# Redesigning a minibinder against NuoE

The target is NADH-quinone oxidoreductase subunit NuoE from the Bacteroidota/Chlorobiota group.

Target sequence: MLVYEKNAVSEFISELTDKYGTKRSSLLPILQEIQHRYNYVSDFAQQEVARMLDIHPVEVNGVISFYAFLYDKPRGRNIVRLCKTIICNLAGTKAIADSVRRELGIEFGETTKDGRITLEYANCIGMCDHSPAMLVNDQVFSGLDPETACKILREVK

Starting binder sequence: GLEAAIARTKREIEAMIRRSERLANFIAEHDPDLEGLARMIKHMLRIARAHSREMEDPEYLRDLRRKLRGFQRFVEGVAAEVAAANQ

This is the structural model for those sequences.
């Protein structure tokens, strides 16, 4: 176990608390910066944030689990998100979801064995007019059918 | 049975959401600097309510309740900080 890696994480979080403060209102900005630097918010980082803000770790994990685009596990090189709302379900998102699971050989919430893709459902906030929609990282693909979605994902590196 | 367990879990989730919404309103009313946070809290709760109403998978609903408990604890903490600052 590398001591300096943990010390570097703790120092970074301490700097973030200097920037954003140590109140609960500081939590989301701090978590977002941790994820930007480290690609996900590790258990160690969650414990350190909880300690520095003097809150329970369950609160930190609760915010991460509830907030879209925060991750408590390592992510694949590419994050593929499929919109799952009532509107998108009516447009046929379920058939796309089934085909994508089959194509990638994984379930939603999982990462392909080669680390290429992490597959997720997206909370569809303000994207209802683009159904069915899929995000590959920050790129939006809309008007999809199962074959087109799988074709896009085969080309993702 | 299973339908009764699902309904019970959904009722618990809705009760937790309503409590957290009341706390978010308290936060916004008593600390103008936290209006943005209160809006974010309410937005996340609105999404959770939609998912709770839409889903019938008991494992999904139990996981949502668990996540909501952690989030509710966070919201309660913010409200307590606001209440203390007003004294």
């Amino acid at each position: 176990m590398l001591v300096y890696e943990k010390n570097a994480v703790s120092e970074f979080i301490s700097e973030l608390t200097d920037k954003y403060g140590t109140k609960r209102s500081s939590l989301l900005p701090i978590l977002q910066e941790i994820q930007h630097r480290y690609n996900y918010v590790s258990d160690f980082a969650q414990q350190e944030v909880a300690r520095m803000l003097d809150i329970h770790p369950v609160e930190v994990n609760g915010v991460i689990s509830f907030y879209a685009f925060l991750y408590d596990k390592p992510r694949g090189r590419n994050i593929v998100r499929l919109c799952k709302t009532i509107i998108c379900n009516l447009a046929g998102t379920k058939a796309i979801a089934d085909s994508v699971r089959r194509e990638l050989g994984i379930e939603f919430g999982e990462t392909t064995k080669d680390g290429r893709i992490t597959l997720e459902y997206a909370n569809c906030i303000g994207m209802c007019d683009h159904s069915p929609a899929m995000l590959v990282n920050d790129q939006v693909f809309s008007g999809l059918d199962p074959e087109t979605a799988c074709k896009i994902l085969r080309e993702v590196k | 049975g299973l339908e009764a367990a699902i309904a019970r879990t959904k009722r618990e989730i809705e009760a937790m959401i309503r409590r957290s919404e009341r706390l978010a309103n308290f936060i916004a009313e008593h600390d103008p600097d936290l209006e943005g946070l209160a809006r974010m809290i309410k937005h996340m709760l609105r999404i959770a309510r939609a998912h709770s109403r839409e889903m019938e998978d008991p494992e999904y609903l139990r996981d949502l309740r668990r996540k909501l408990r952690g989030f509710q604890r966070f919201v309660e903490g913010v409200a307590a900080e606001v209440a203390a600052a007003n004294q």

Every structure and outcome here is a computed prediction rather than a measurement.

## 1. What comes of changing the binder's glycine 70 to histidine?

Result: The prediction is about level with the starting design, which remains the reference, the best design so far. In helix 3, Gly70 only grazes target Val58, Glu59 and Gly62. Histidine rests against Gly62, while contacts elsewhere both form and disappear, with no net benefit.

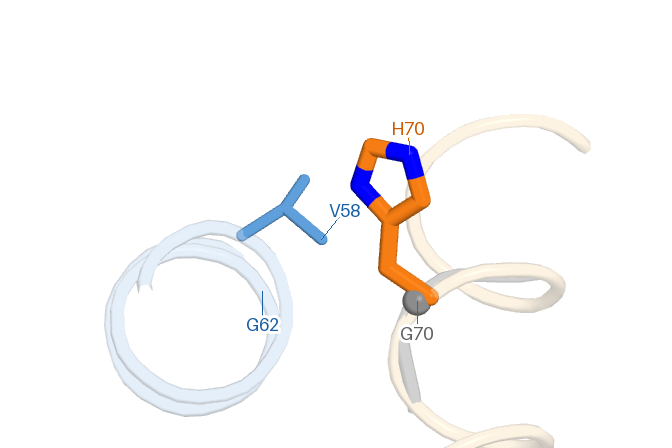
Glycine 70 (gray) to histidine (orange) near target Val58 and Gly62 (blue), with the old binder overlaid on the new pose. Dashes in these pictures mark polar contacts in a single prediction; only those that persist from model to model count as bonds in the text.

## 2. How does glycine 77 to leucine fare?

Result: It brings a predicted gain and becomes the reference. Gly77, also in helix 3, scarcely reaches target Arg24, whereas leucine lies against it. Binder Leu37 and Met44 also pick up target Leu28. Leucine may help by covering the nonpolar stem of the arginine and by favoring a helix more than glycine does.

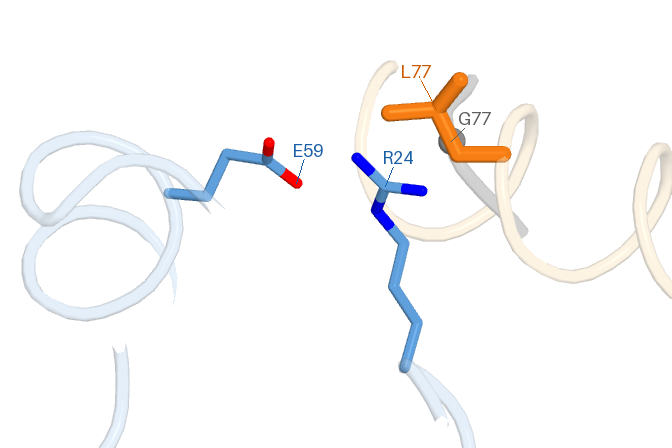
Glycine 77 to leucine, beside target Arg24 and Glu59.

## 3. What about leucine 61 to asparagine?

Result: This variant is predicted to bind better and is the new reference. Neither side chain at this helix 3 position touches the target consistently. Binder Val78 gains contact with target Ser25, but the contacts offer no direct explanation.

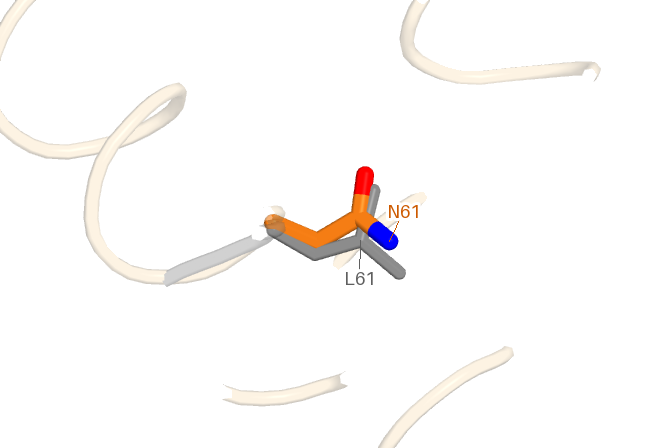
Leucine 61 to asparagine, with the old binder overlaid on the new pose and no target residue nearby.

## 4. What does phenylalanine 74 to tryptophan do?

Result: Predicted binding hardly changes, and the reference stays. In helix 3, Phe74 touches target Arg24, Leu27 and Val63. Tryptophan hydrogen-bonds to the Arg24 backbone, keeps Leu27 and Val63, and reaches target Leu28 and Glu59. Binder Met40 and Met44 lose target Gln32 and Leu28 respectively, perhaps offsetting those additions.

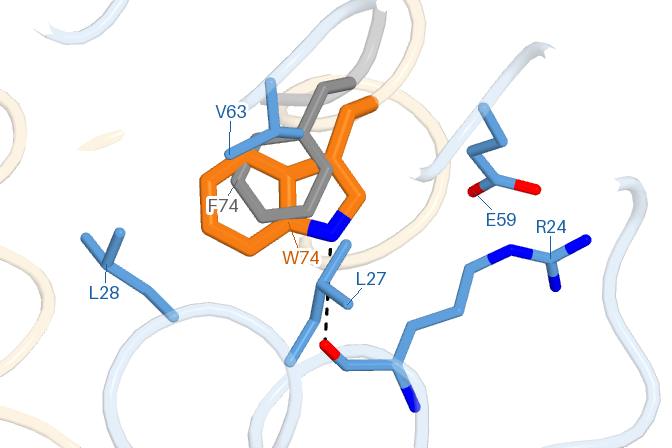
Phenylalanine 74 to tryptophan, among target Arg24, Leu27, Leu28, Glu59 and Val63.

## 5. How does isoleucine 47 to tryptophan compare?

Result: The predicted loss is large, and the replacement is dropped. Ile47, in helix 2, sits against target Phe69. With tryptophan, the binder cannot be placed reliably, possibly because the rigid double ring is too bulky here.

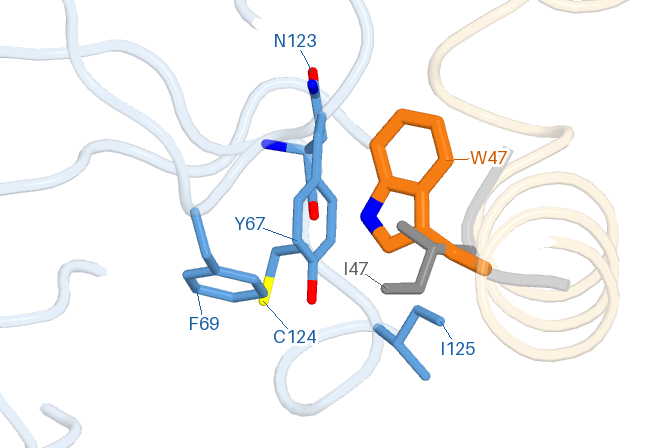
Isoleucine 47 to tryptophan, overlaid on the earlier pose near target Tyr67, Phe69 and Asn123.

## 6. What if histidine 43 to phenylalanine, tyrosine 60 to phenylalanine and phenylalanine 71 to leucine are combined?

Result: The variant comes out far behind in the prediction and is set aside. In the reference, His43 in helix 2 brushes target Tyr67. In helix 3, Tyr60 has no consistent partner and Phe71 meets target Phe66. The variant has no dependable binding arrangement, and the loss cannot be assigned to any one replacement.

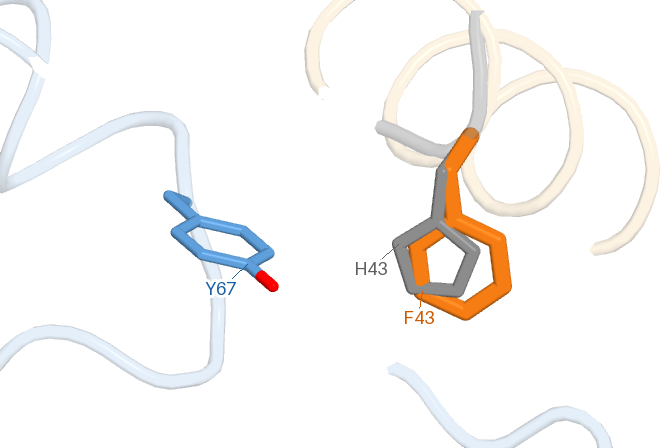
Histidine 43 to phenylalanine, overlaid on the earlier pose near target Tyr67.

## 7. What follows from leucine 34 to lysine?

Result: The design is predicted to bind worse, so leucine stays. Both side chains reach target Ser25 from a binder loop, leaving the loss unexplained by contacts. A positive charge may be unwelcome so near target Arg24.

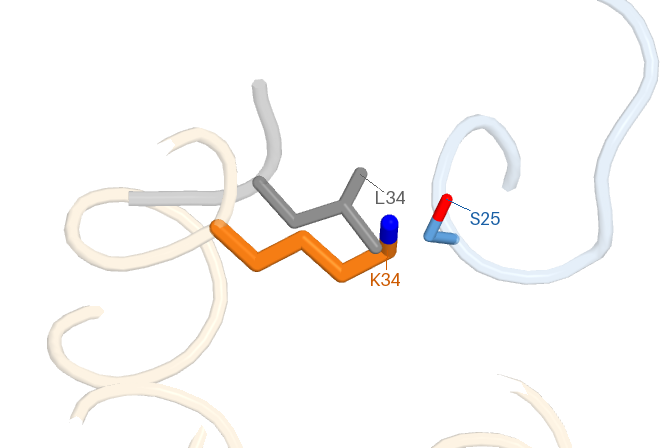
Leucine 34 to lysine, beside target Ser25.

## 8. How does glutamate 81 to glutamine fare?

Result: A large predicted loss leaves the reference in place. Glu81, in helix 3, lies against target Arg24 and forms a salt bridge with it. Glutamine is similar in size but neutral, and the binder's placement becomes uncertain, suggesting that the charge matters.

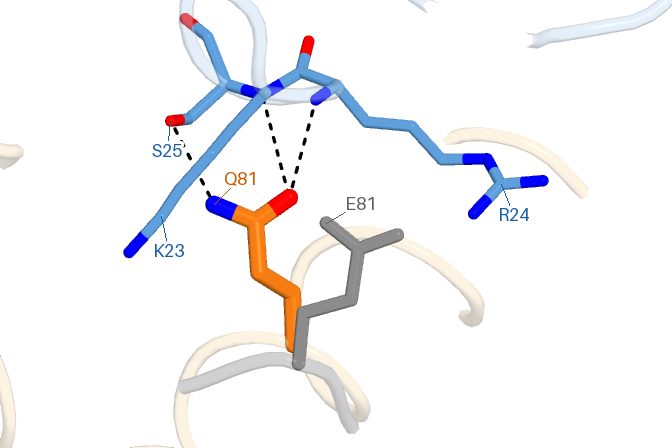
Glutamate 81 to glutamine, near target Lys23, Arg24 and Ser25.

## 9. And glutamate 81 to arginine?

Result: This too falls far behind in the prediction and is discarded. No convincing complex emerges. Arginine puts a positive charge where glutamate pairs with target Arg24, so both replacements point to a need for an acidic partner.

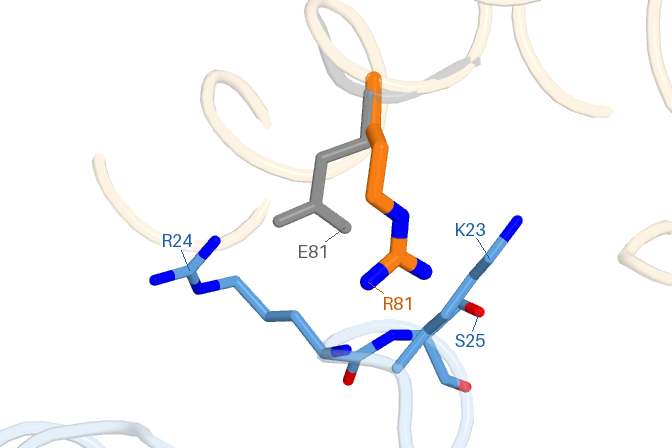
Glutamate 81 to arginine, overlaid on the earlier pose near target Lys23, Arg24 and Ser25.

## 10. What does lysine 67 to phenylalanine do?

Result: The variant is predicted to bind far worse, and lysine is kept. Lys67 lies along target Ser65 and Phe66 from helix 3. With phenylalanine, the binding arrangement is unresolved. A rigid ring may not fit where a flexible chain does.

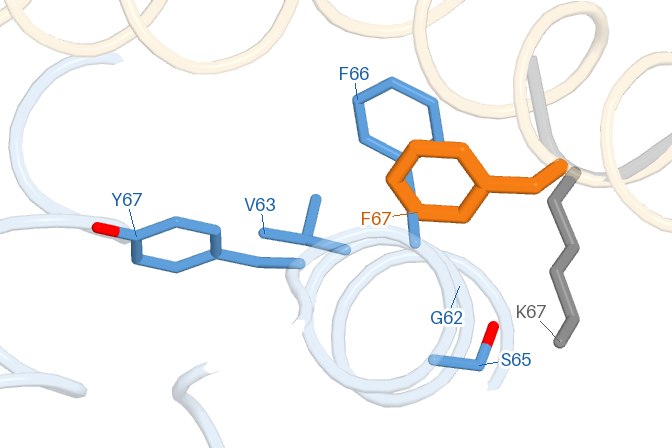
Lysine 67 to phenylalanine, overlaid on the earlier pose near target Gly62, Ser65 and Phe66.

## 11. What happens with isoleucine 47 to lysine, phenylalanine 74 to tryptophan and glutamate 81 to aspartate together?

Result: They give a large predicted gain, and all three enter the reference. The binder shifts on the target. Where Ile47 touches target Phe69, Lys47 meets target Leu70 and forms a salt bridge with target Asp72. Trp74 keeps the phenylalanine's partners, adds target Ser25 and Leu28, and hydrogen-bonds to the backbone of target Arg24. The shorter Asp81 preserves the salt bridge to that arginine.

Binder Met44 and His51 also gain target Leu70, while His51 leaves target Asn123. Tryptophan alone makes little difference in variant 4, so the replacements may cooperate, but none can be credited individually.

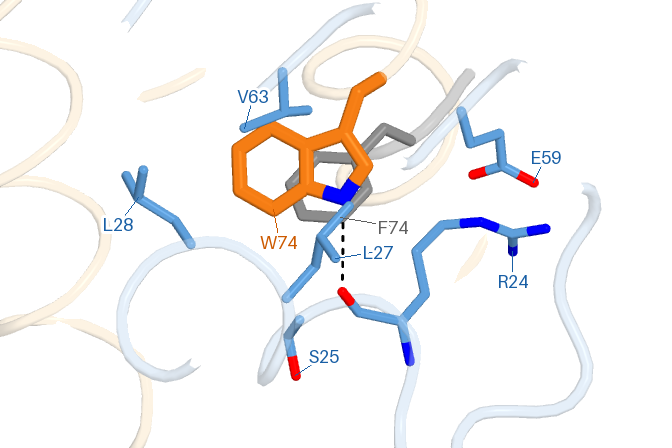
Phenylalanine 74 to tryptophan, among target Arg24, Ser25, Leu27, Leu28 and Val63.

## 12. What about glutamine 72 to glutamate?

Result: The prediction is essentially unchanged, and so the reference stands. Neither residue at this helix 3 position keeps contact with the target, which probably explains why the added charge matters little.

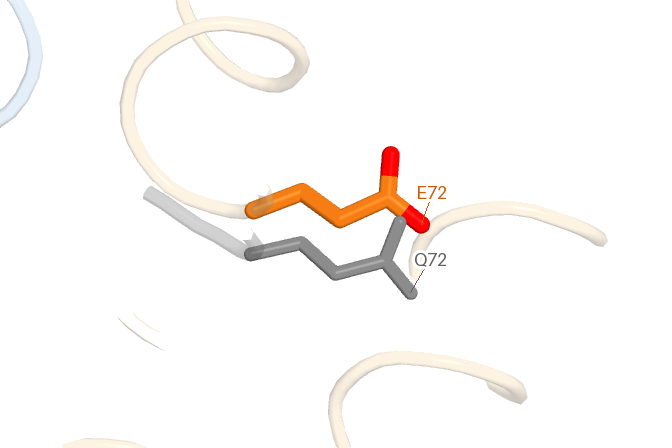
Glutamine 72 to glutamate, with no target residue nearby.

## 13. How does aspartate 63 to glutamate compare?

Result: The two come out about even in the prediction, and aspartate stays. Either acid rests against target Phe69 from helix 3, so the extra length appears to add nothing.

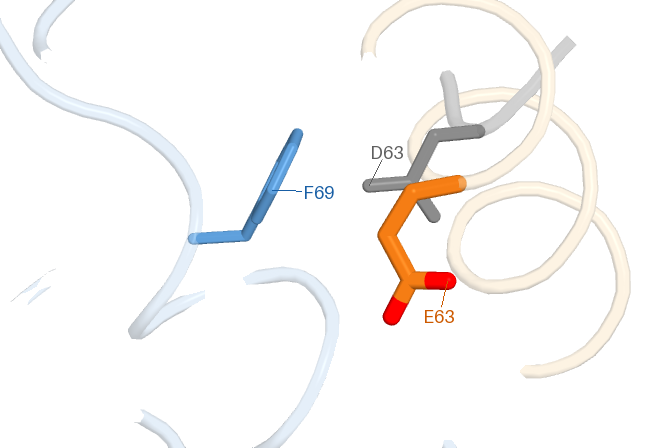
Aspartate 63 to glutamate, beside target Phe69.

## 14. What comes of leucine 37 to asparagine?

Result: There is no clear predicted gain or loss, so leucine remains. Leu37, in helix 2, presses against target Ser25 and Leu28, which the polar asparagine only skims. Binder Lys47 loses its salt bridge, and binder His51 its hydrogen bond to the backbone of target Tyr71. These links seem dispensable here.

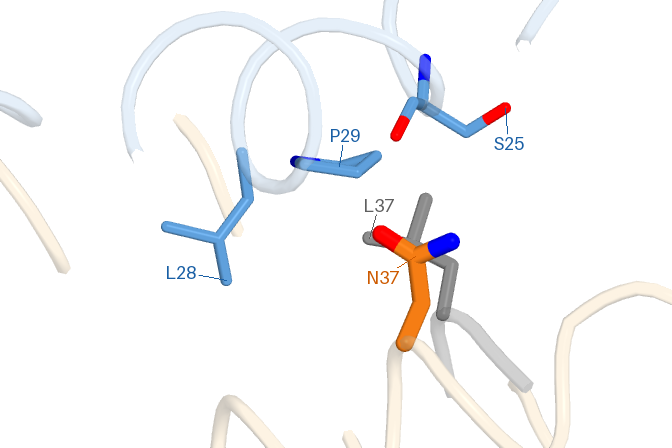
Leucine 37 to asparagine, near target Ser25, Leu28 and Pro29.

## 15. What does lysine 67 to glycine do?

Result: Predicted binding holds about steady, and the reference is retained. Lysine contacts target Ser65, Phe66 and Phe69, while glycine just brushes target Gly62 and Phe66. The polar links of binder Lys47 and His51 again disappear, though binder Leu64 gains target Phe66. Variant 10 may therefore suffer from the added ring more than the missing lysine, although it precedes the binder's shift.

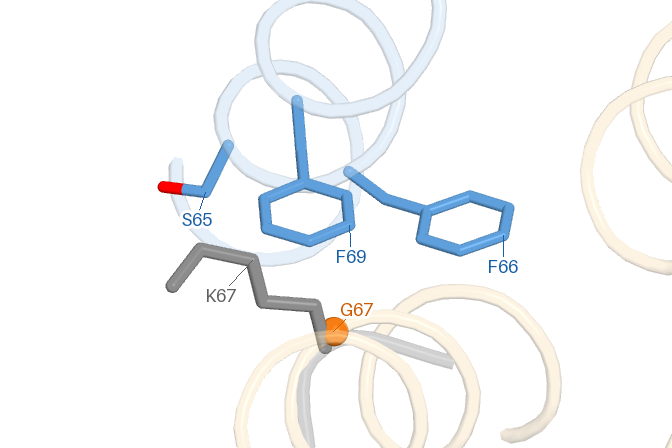
Lysine 67 to glycine, near target Ser65, Phe66 and Phe69.

## 16. How does phenylalanine 71 to isoleucine fare?

Result: It roughly ties in the prediction and is not adopted. Both side chains contact target Val63 and Phe66, although the variant loses the same polar links at binder Lys47 and His51. A nonpolar side chain apparently can serve here without being aromatic.

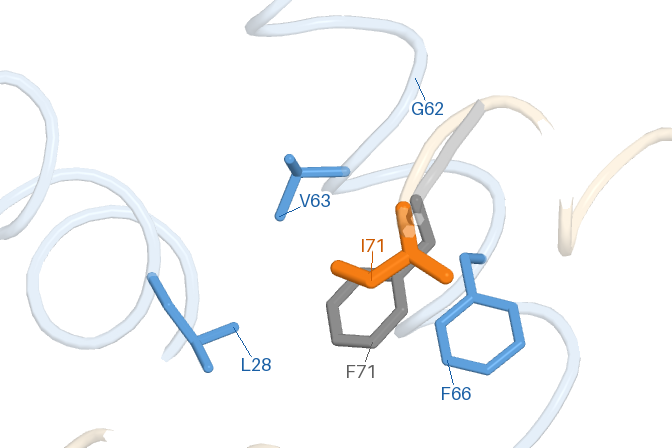
Phenylalanine 71 to isoleucine, near target Leu28, Gly62, Val63 and Phe66.

## 17. And phenylalanine 71 to tyrosine?

Result: This design is predicted to bind far worse, so phenylalanine stays. Tyrosine still touches target Val63 and Phe66, but the binder shifts. Its Leu37 and Met44 lose target Leu28, and its Met40 loses target Pro29. The added hydroxyl may be hard to accommodate on this nonpolar patch.

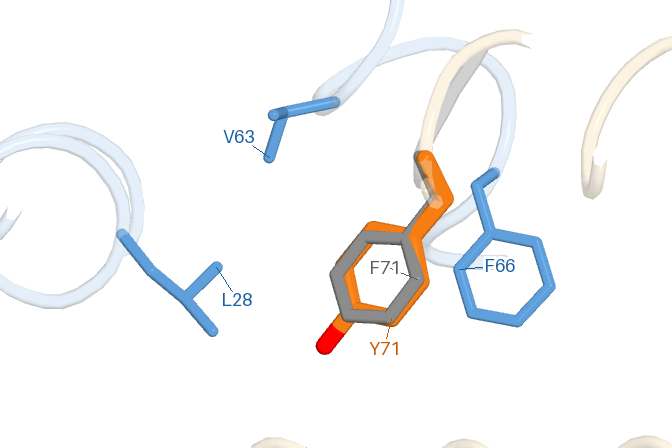
Phenylalanine 71 to tyrosine near target Leu28, Val63 and Phe66, with the old binder overlaid on the new pose.

## 18. What follows from tryptophan 74 to serine?

Result: The variant comes out far behind in the prediction, and tryptophan is kept. Trp74 spans target Arg24, Ser25, Leu27, Leu28 and Val63 and bonds to the Arg24 backbone. With serine, no reliable placement is found, probably because so small a residue leaves that surface uncovered.

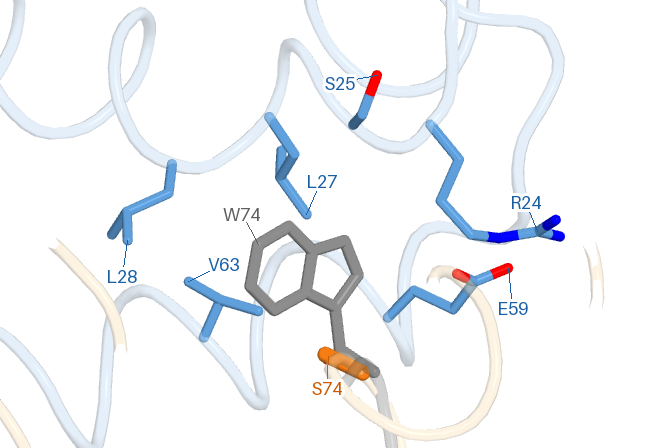
Tryptophan 74 to serine, overlaid on the earlier pose near target Arg24, Leu27, Leu28 and Val63.

## What does this target want from a binder?

The best design is variant 11, predicted to bind far better than the start. It carries the new residues Lys47, Asn61, Trp74, Leu77 and Asp81.

Final sequence: GLEAAIARTKREIEAMIRRSERLANFIAEHDPDLEGLARMIKHMLRKARAHSREMEDPEYNRDLRRKLRGFQRWVELVAADVAAANQ

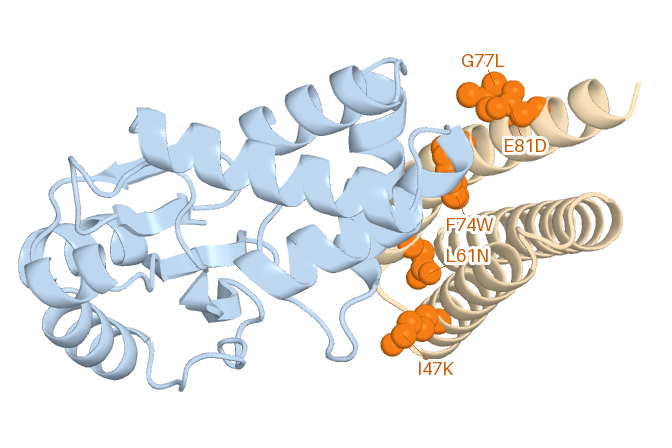
The final complex, with the target pale blue, the binder pale orange and side chains that differ from the start as orange spheres.

Around target Arg24, the predictions favor an acid at binder position 81, leucine over glycine at 77, and a large aromatic residue at 74 that also covers target Leu27 and Val63. Against target Val63 and Phe66, they favor a nonpolar residue at 71, either phenylalanine or isoleucine.

In the final model, binder Met44 spans target Leu28, Phe66, Tyr67 and Leu70, while binder Tyr60, Asp63 and Leu64 gather around target Phe69. Binder Lys47 is supported only in combination with Trp74 and Asp81, and its salt bridge appears optional. Binder Asn61 is favored for unclear reasons.

In the binder, the predictions argue against removing or reversing the charge at 81, serine at 74, tyrosine at 71 and lysine at 34. They also disfavor bulky rings at 47 and 67, at least in the earlier binding arrangement.